# Fitting a helical minibinder to an enamine/imine deaminase

This site asks a binder to handle very different kinds of chemistry at once. Methionines offer some hydrophobic surface, but around them are acidic side chains, a few basic ones and exposed loop backbone, all costly to take out of water without a new partner.

The target is an enamine/imine deaminase from Candidatus Cloacimonadota: MQSVNTHLAPAAIGPYSQGILMNNTLFISGQLGIDPRTGEMPMSFEAQANLVFNHIKSILDAASMGFAHVVKVTVYLDDMNHFSLLNDIYTRNFSAPFPAREVVEVSRLPKDAMIEIAVIAMK

The starting binder has 91 residues: NPDTMTSEERSIAAQIGKVYARRSNMSGERKAEVLALAKQGSRDDRALLEASKLVLAHIRANAGEATAEVRKWAPMLERFIPILERQIARQ

A model of the two together, with the target as the first chain:
């Protein structure tokens, strides 16, 4: 079991790793739309979602993987009314064949985020 | 157009309402009311206006306890509320 870390995504601030690599499978912890340099979170959904995908990209890069290696995506939303906008941003990052996906509305996310995404990638 | 909120401004106003209600010392009943209005506010100008007014009034009543972040939100709501009022008046 090997930790994967990058300064281009928010540092782990608790008992978790940004990514765990085991047997060519990368597990990426849920990413939030936090600027890793300032610790600030933008207030708009689009800005948070773009940051989340950038963080996932950076962690994938640190493991020598890309979005094409992602096989499972879990999306948490604080408001399902953002589902259509999520899909617009999502398809800027993923192409067919798409990974397996679930999208769930939750009552609250860490730091009152609007979106959190966790992925599993495999080579 | 200074008489119409952009979709980004609407998103920001709704998020301010949700975050403030969750973090503030509002009663549980008031929190639930503001959260519902802010969520509806993504597609309902009247709900967004009502949430914004409730939040701004509470911020002003608790100014001595406001964090730096909350102090930034008050002027944003002060700008958004008149825009929303004019939008609604034209409907």
């Amino acid at each position: 079991m090997q930790s994967v870390n990058t300064h281009l995504a928010p540092a782990a601030i608790g008992p978790y790793s940004q990514g765990i690599l085991m047997n060519n499978t990368l597990f990426i912890s849920g990413q939030l739309g936090i600027d890793p340099r300032t610790g600030e979170m933008p207030m708009s959904f689009e800005a948070q979602a773009n940051l989340v995908f950038n963080h996932i990209k950076s962690i994938l890069d640190a493991a020598s993987m890309g979005f094409a290696h992602v096989v499972k995506v879990t999306v948490y939303l604080d408001d399902m009314n953002h589902f259509s906008l999520l899909n617009d941003i999502y398809t800027r990052n993923f192409s067919a064949p798409f990974p397996a996906r679930e999208v769930v509305e939750v009552s609250r996310l860490p730091k009152d985020a609007m979106i959190e995404i966790a992925v599993i990638a495999m080579k | 157009n200074p008489d119409t909120m952009t979709s980004e401004e609407r998103s920001i106003a709704a998020q301010i309402g949700k975050v403030y209600a969750r973090r503030s010392n509002m009663s549980g009943e008031r929190k639930a009311e503001v959260l519902a209005l802010a969520k509806q506010g993504s597609r309902d100008d009247r709900a967004l206006l009502e949430a914004s007014k409730l939040v701004l009034a509470h911020i002003r009543a608790n100014a001595g306890e406001a964090t730096a972040e909350v102090r930034k939100w008050a002027p944003m709501l002060e700008r958004f509320i008149p825009i929303l009022e004019r939008q609604i008046a034209r409907q």

All structures and effects on binding here are computed, not measured. Each mutant is made from the current lead, meaning the best design so far.

At the start, binder helix 1 runs past target Met43, Ser44, Met114 and Asp112. Binder Lys18 pairs with target Asp78, and binder Arg22 and Arg23 with Asp112. Helix 2 reaches target Asp79, Asn81 and Glu105, while Trp73 on helix 4 rests against target Met43.

## Q15L/P82A

The Q15L/P82A mutant is predicted to lose affinity for the target, so the starting design stays. Binder Gln15 lies against target Met43 and Met114 and hydrogen bonds to the Asp112 backbone. Leucine keeps the methionine contacts but cannot make that bond. Binder Trp73 also leaves Met43, although binder Ser42 gains a hydrogen bond to target Asp79. The lost contacts are a plausible cause, but P82A, away from the interface on helix 4, may contribute.

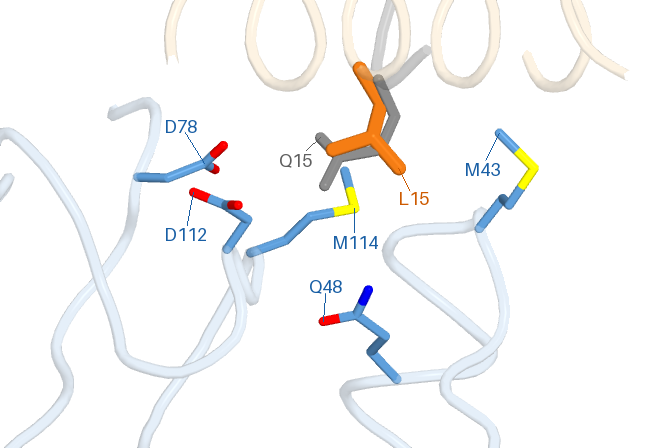
Q15L near target Met43, Asp112 and Met114, with the old side chain gray, the new one orange and target residues blue. Each close-up shows one of several predicted models, with close polar atoms joined by dashes; some don't hold up in repeat predictions, and the text doesn't count them.

## S11Y/I12V

The modelled interaction of S11Y/I12V loses a great deal of strength against the current lead. On helix 1, Ser11 only grazes target Met43, Ser44, Phe45 and Met114, while Ile12 rests on Met43. The mutant has no reliable placement, so its contacts are unknown. Tyrosine may be too large for the space, though its effect cannot be separated from the valine's.

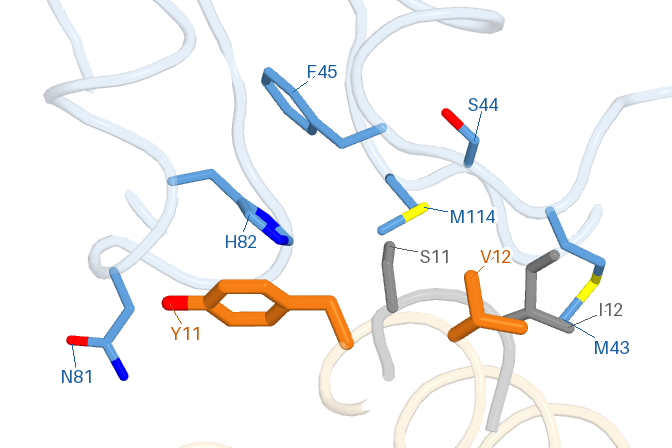
S11Y/I12V with target Met43, Ser44, Phe45 and His82.

## Q15N/R43A

Versus the current lead, Q15N/R43A is predicted to be the stronger binder, and both mutations carry forward. Binder Asn15 still touches target Met43 and Met114, but its shorter amide bonds to the backbone of Met43 instead of Asp112. Binder position 43, on helix 2, only brushes target Asn81 as either arginine or alanine.

Elsewhere, binder Ser42 gains a hydrogen bond to target Asp79, and binder Arg23 is no longer close to the like charge of target Arg108. Holding Met43 by both side chain and backbone looks useful, but neither mutation can take the credit alone.

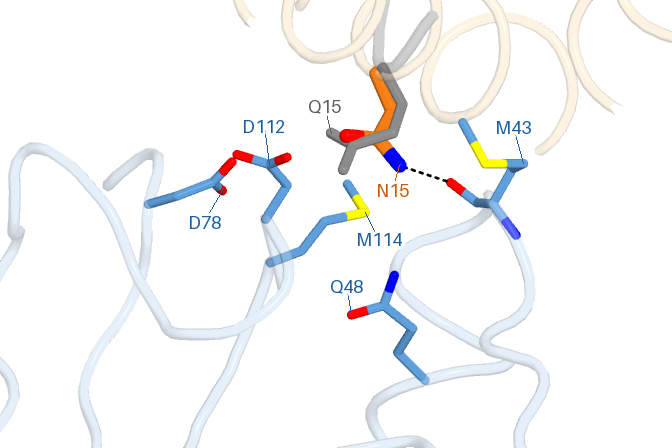
Q15N with target Met43, Asp112 and Met114.

## S11I/N15S

If the binder takes on S11I/N15S, its engagement is expected to be severely impaired. In the current lead, binder Ser11 sits against target Ser44 and hydrogen bonds to the Phe45 backbone. Isoleucine has no hydroxyl for that job, and serine at binder position 15 may fall short of the target Met43 backbone. Both ideas are inferences, since no dependable complex emerges.

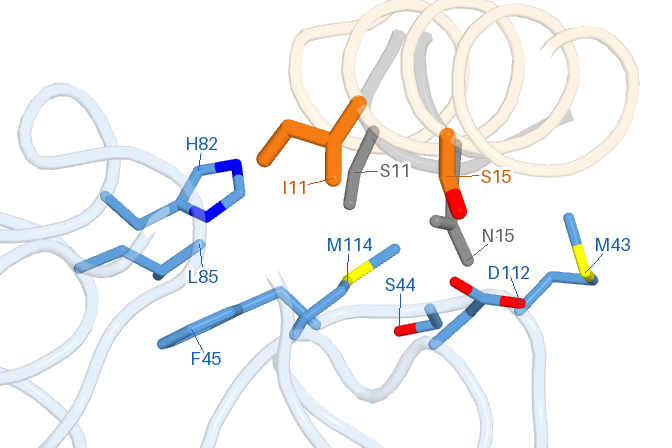
S11I/N15S beside target Met43, Ser44, Phe45 and Met114.

## S11D/R22P

Assessed computationally for binding, S11D/R22P holds the target far less strongly than the current lead, and its placement is uncertain. Binder Arg22 normally forms a salt bridge with target Asp112, bonds to the Ser107 backbone and lies along Arg108. Proline gives up that side chain and probably distorts helix 1. Aspartate at binder position 11 could also be costly, bringing a charge up against the target backbone.

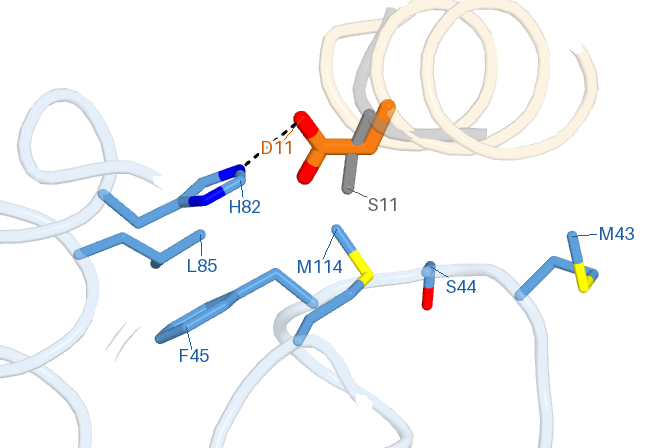
S11D with target Ser44, Phe45 and His82.

## I12M/R22E

The I12M/R22E mutant is predicted to lose much of its affinity. Binder Met12 touches target Met43 and Ser44, just as isoleucine does. Binder Glu22 turns the like-charge approach to target Arg108 into a salt bridge, but surrenders the Asp112 bridge and the Ser107 backbone bond. This suggests that pairing with Asp112 matters more than satisfying Arg108, although the methionine may share the blame.

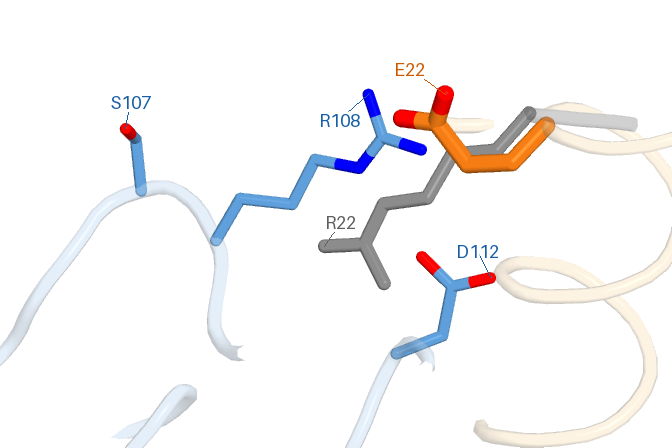
R22E with target Ser107, Arg108 and Asp112.

## N15V

The computed interaction of N15V is much weaker than that of the current lead. No trustworthy pose results, but this single mutation does isolate binder position 15. Valine cannot reproduce asparagine's hydrogen bond to the target Met43 backbone, and its branched shape suits helices poorly. Nearby methionines apparently do not make this a place for a purely hydrophobic residue.

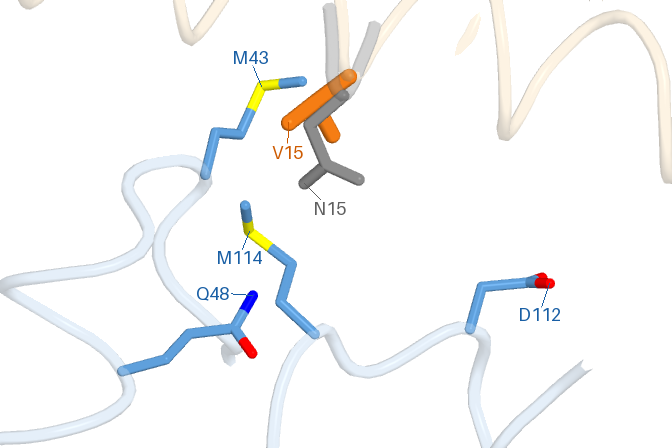
N15V among target Met43, Gln48, Asp112 and Met114.

## I12W

Compared with the current lead, I12W is predicted to be by far the weaker binder. Binder Ile12 fits against target Met43 and Ser44, whereas the tryptophan mutant cannot be placed with confidence. The likely problem is size, since an indole here could hold helix 1 away from the target.

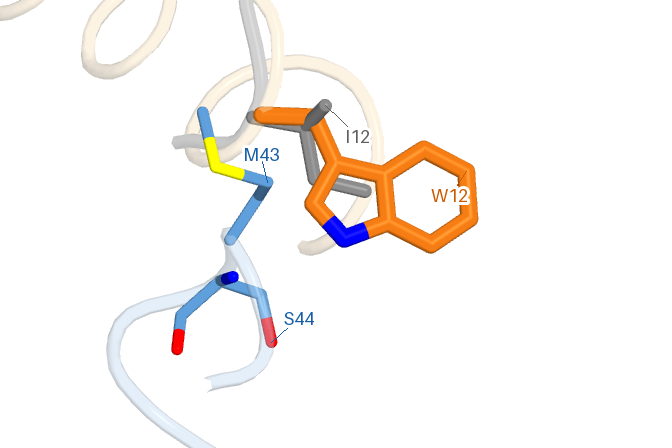
I12W next to target Met43 and Ser44.

## R23S/W73L

With R23S/W73L, engagement of the target is expected to suffer badly. In the current lead, binder Arg23 forms a salt bridge with target Asp112, and binder Trp73 covers part of target Met43. Serine removes the charge and leucine offers less reach and surface. With no convincing model of the complex, either loss or both could be responsible.

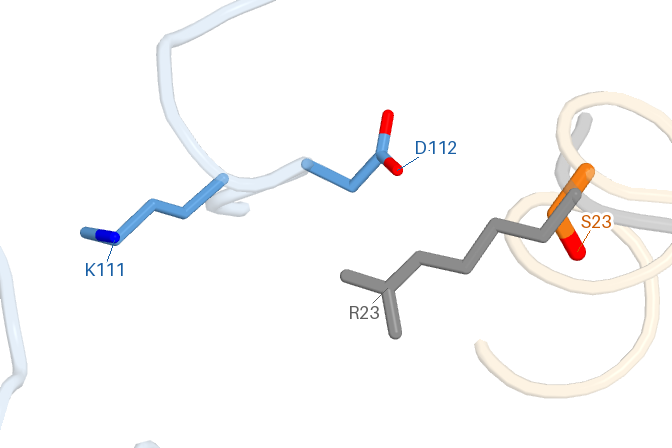
R23S with target Lys111 and Asp112.

## I12L/S42N

In the binding prediction, I12L/S42N binds much less strongly than the current lead. Binder Leu12 keeps target Met43 but loses Ser44. On helix 2, Ser42 hydrogen bonds to target Asp79 and Asn81, whereas asparagine keeps the Asp79 bond and merely touches Asn81.

Binder Ser11 also trades its bond to the target Phe45 backbone for one to His82, binder Glu8 leaves target Ser44, and binder Val19 meets target Met43. Together these changes suggest a less favorable seating of helix 1.

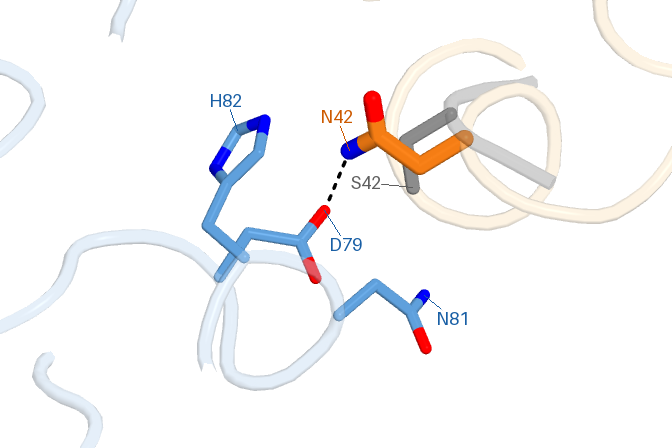
S42N with target Asp79, Asn81 and His82.

## I12T

The I12T mutant is predicted to gain affinity and becomes the current lead. Binder Thr12 only skims target Met43 and Ser44, where isoleucine makes steady contact. The gains appear at its neighbors: binder Glu8 hydrogen bonds to target Ser44, and binder Ser11 settles against target Phe45 and bonds to Glu46.

A smaller, more polar residue may let this end of helix 1 seat better. It pays to inspect the adjacent helical turns, because a mutation can help while losing contacts of its own.

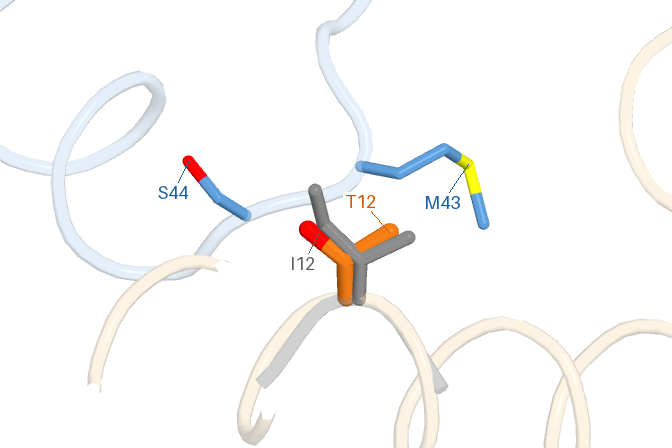
I12T next to target Met43 and Ser44.

## A14S/V70I

The modelled interaction of A14S/V70I gains strength over the current lead, so both mutations are kept. Neither binder position 14 on helix 1 nor position 70 on helix 4 makes lasting contact with the target, before or after. The contacts do not explain this gain.

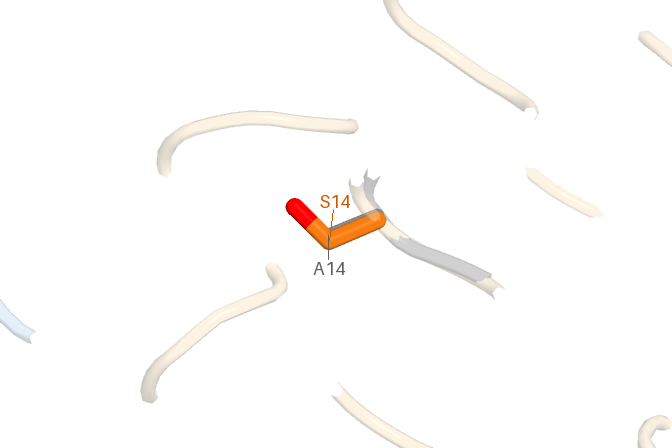
A14S, with no target residue close enough to be drawn.

## S11A/N15D

Against the current lead, S11A/N15D is predicted to be a far weaker binder, with no reliable bound arrangement. Alanine removes the hydroxyl through which binder Ser11 bonds to target Glu46 and the Phe45 backbone. Aspartate keeps the shape of binder Asn15 but cannot donate a hydrogen bond to the target Met43 backbone, and it adds negative charge near an acidic surface. Either change could account for the drop.

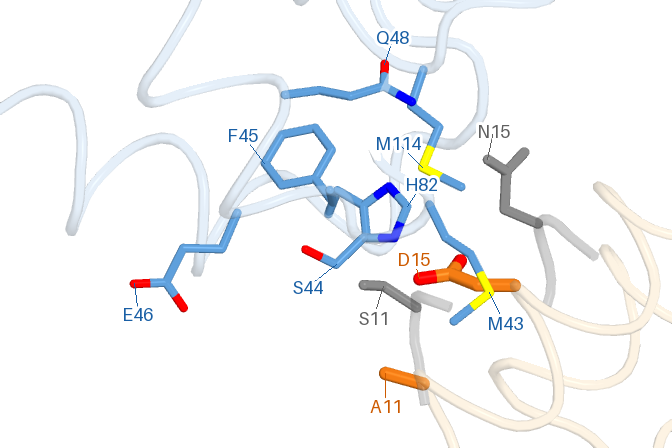
S11A/N15D with target Met43, Phe45, Glu46 and Met114.

## S11M/N15L

If the binder adopts S11M/N15L, its engagement is expected to be greatly impaired. Binder Met11 touches target His82 instead of Phe45 and Glu46. Binder Leu15 retains target Met43 and Met114 but lacks the backbone bond.

Binder Thr12 picks up a bond to the Met43 backbone, yet binder Ser7 and Glu8 lose their bonds to target Glu46, and the Glu8 carboxylate ends up near that like charge. Hydrophobic contact seems a poor substitute for this polar network.

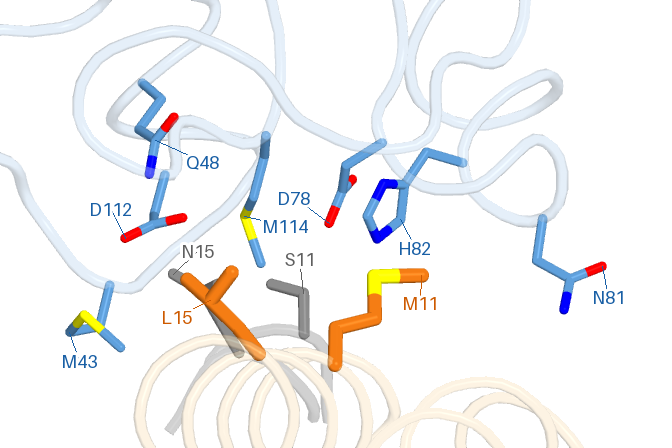
S11M/N15L with target Met43, His82 and Met114.

## E65D/P75V

By the computed assessment, E65D/P75V binds about as strongly as the current lead and is not carried forward. Binder positions 65 on helix 3 and 75 on helix 4 have no persistent target contact in either design, which fits a neutral result.

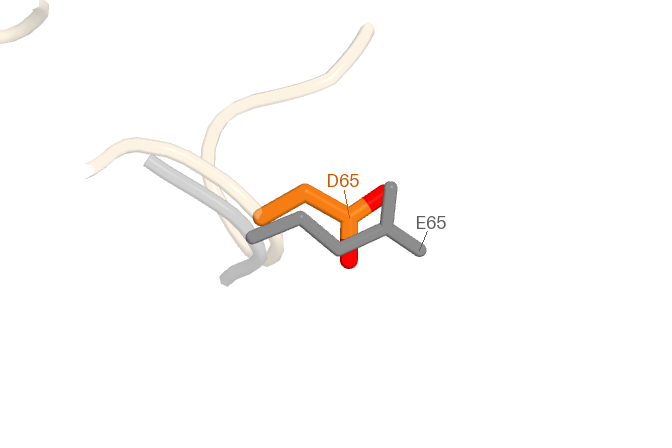
E65D, with no target residue near enough to show.

## E8R/R22Y

The E8R/R22Y mutant is predicted to lose a large amount of affinity. Binder Glu8 hydrogen bonds to target Ser44 and, through its own backbone, to Glu46, while arginine only touches Ser44. Binder Tyr22 bonds to the target Ser107 backbone and lies against Arg108 and Asp112, but cannot replace arginine's salt bridge to Asp112.

Binder Ser11 also loses its bond to target Glu46, and binder Val19 loses contact with target Met43. The cost may therefore come from both ends of helix 1.

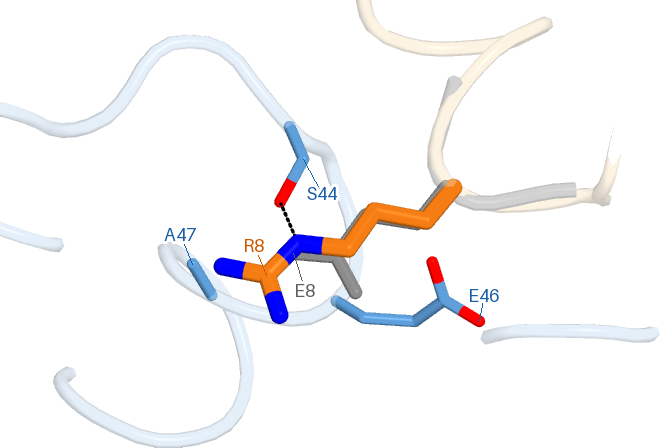
E8R with target Ser44, Glu46 and Ala47.

## E69K

The modelled interaction of E69K keeps roughly the strength of the current lead, which stays in place. Binder Glu69 on helix 4 only grazes target Met43, and lysine makes no consistent contact. Reversing a charge at this edge appears to matter little.

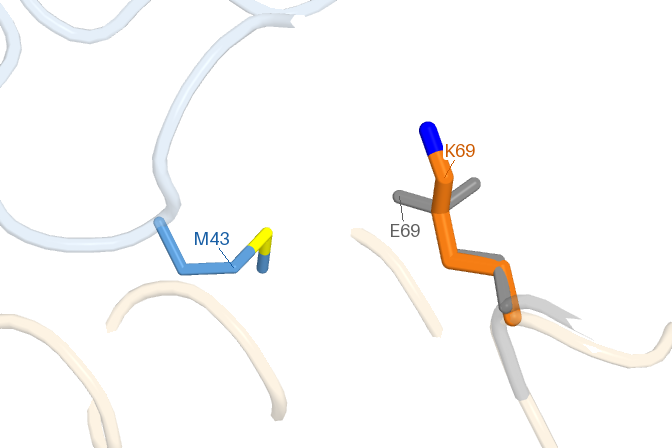
E69K near target Met43.

## What this target wants from a binder

The best design carries I12T/A14S/Q15N/R43A/V70I. It is predicted to bind far better than the start, with a confidently modelled interface.

Its sequence is: NPDTMTSEERSTASNIGKVYARRSNMSGERKAEVLALAKQGSADDRALLEASKLVLAHIRANAGEATAEIRKWAPMLERFIPILERQIARQ

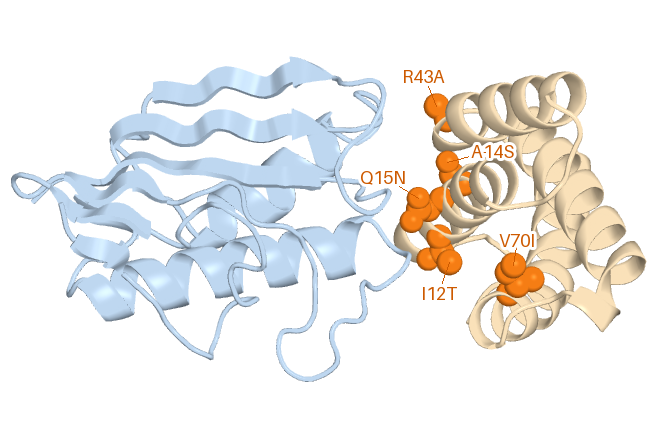
The final complex, with the target pale blue, the binder pale orange and side chains that differ from the start as orange spheres.

The predictions favor compact polar residues where helix 1 meets the target stretch from Met43 to Glu46. Binder Ser7, Glu8 and Ser11 form a hydrogen bond network with target Ser44, Phe45 and Glu46, and threonine is preferred to isoleucine beside them at position 12. Binder Asn15 bonds to the target Met43 backbone while touching Met43 and Met114. Hydrophobic cover for Met43 comes from binder Val19 and Trp73.

Around this center, the favored design meets acids with bases: binder Lys18 with target Asp78, binder Arg22 and Arg23 with target Asp112, and binder Lys39 with target Glu105, though neither lysine is tested by mutation. Binder Ser42 adds a small hydroxyl that links target Asp79 and Asn81.

The predictions most directly disfavor tryptophan at binder position 12 and valine at 15. With the caution due to paired mutations, they also argue against replacing binder Ser11 or giving up the arginines that face target Asp112.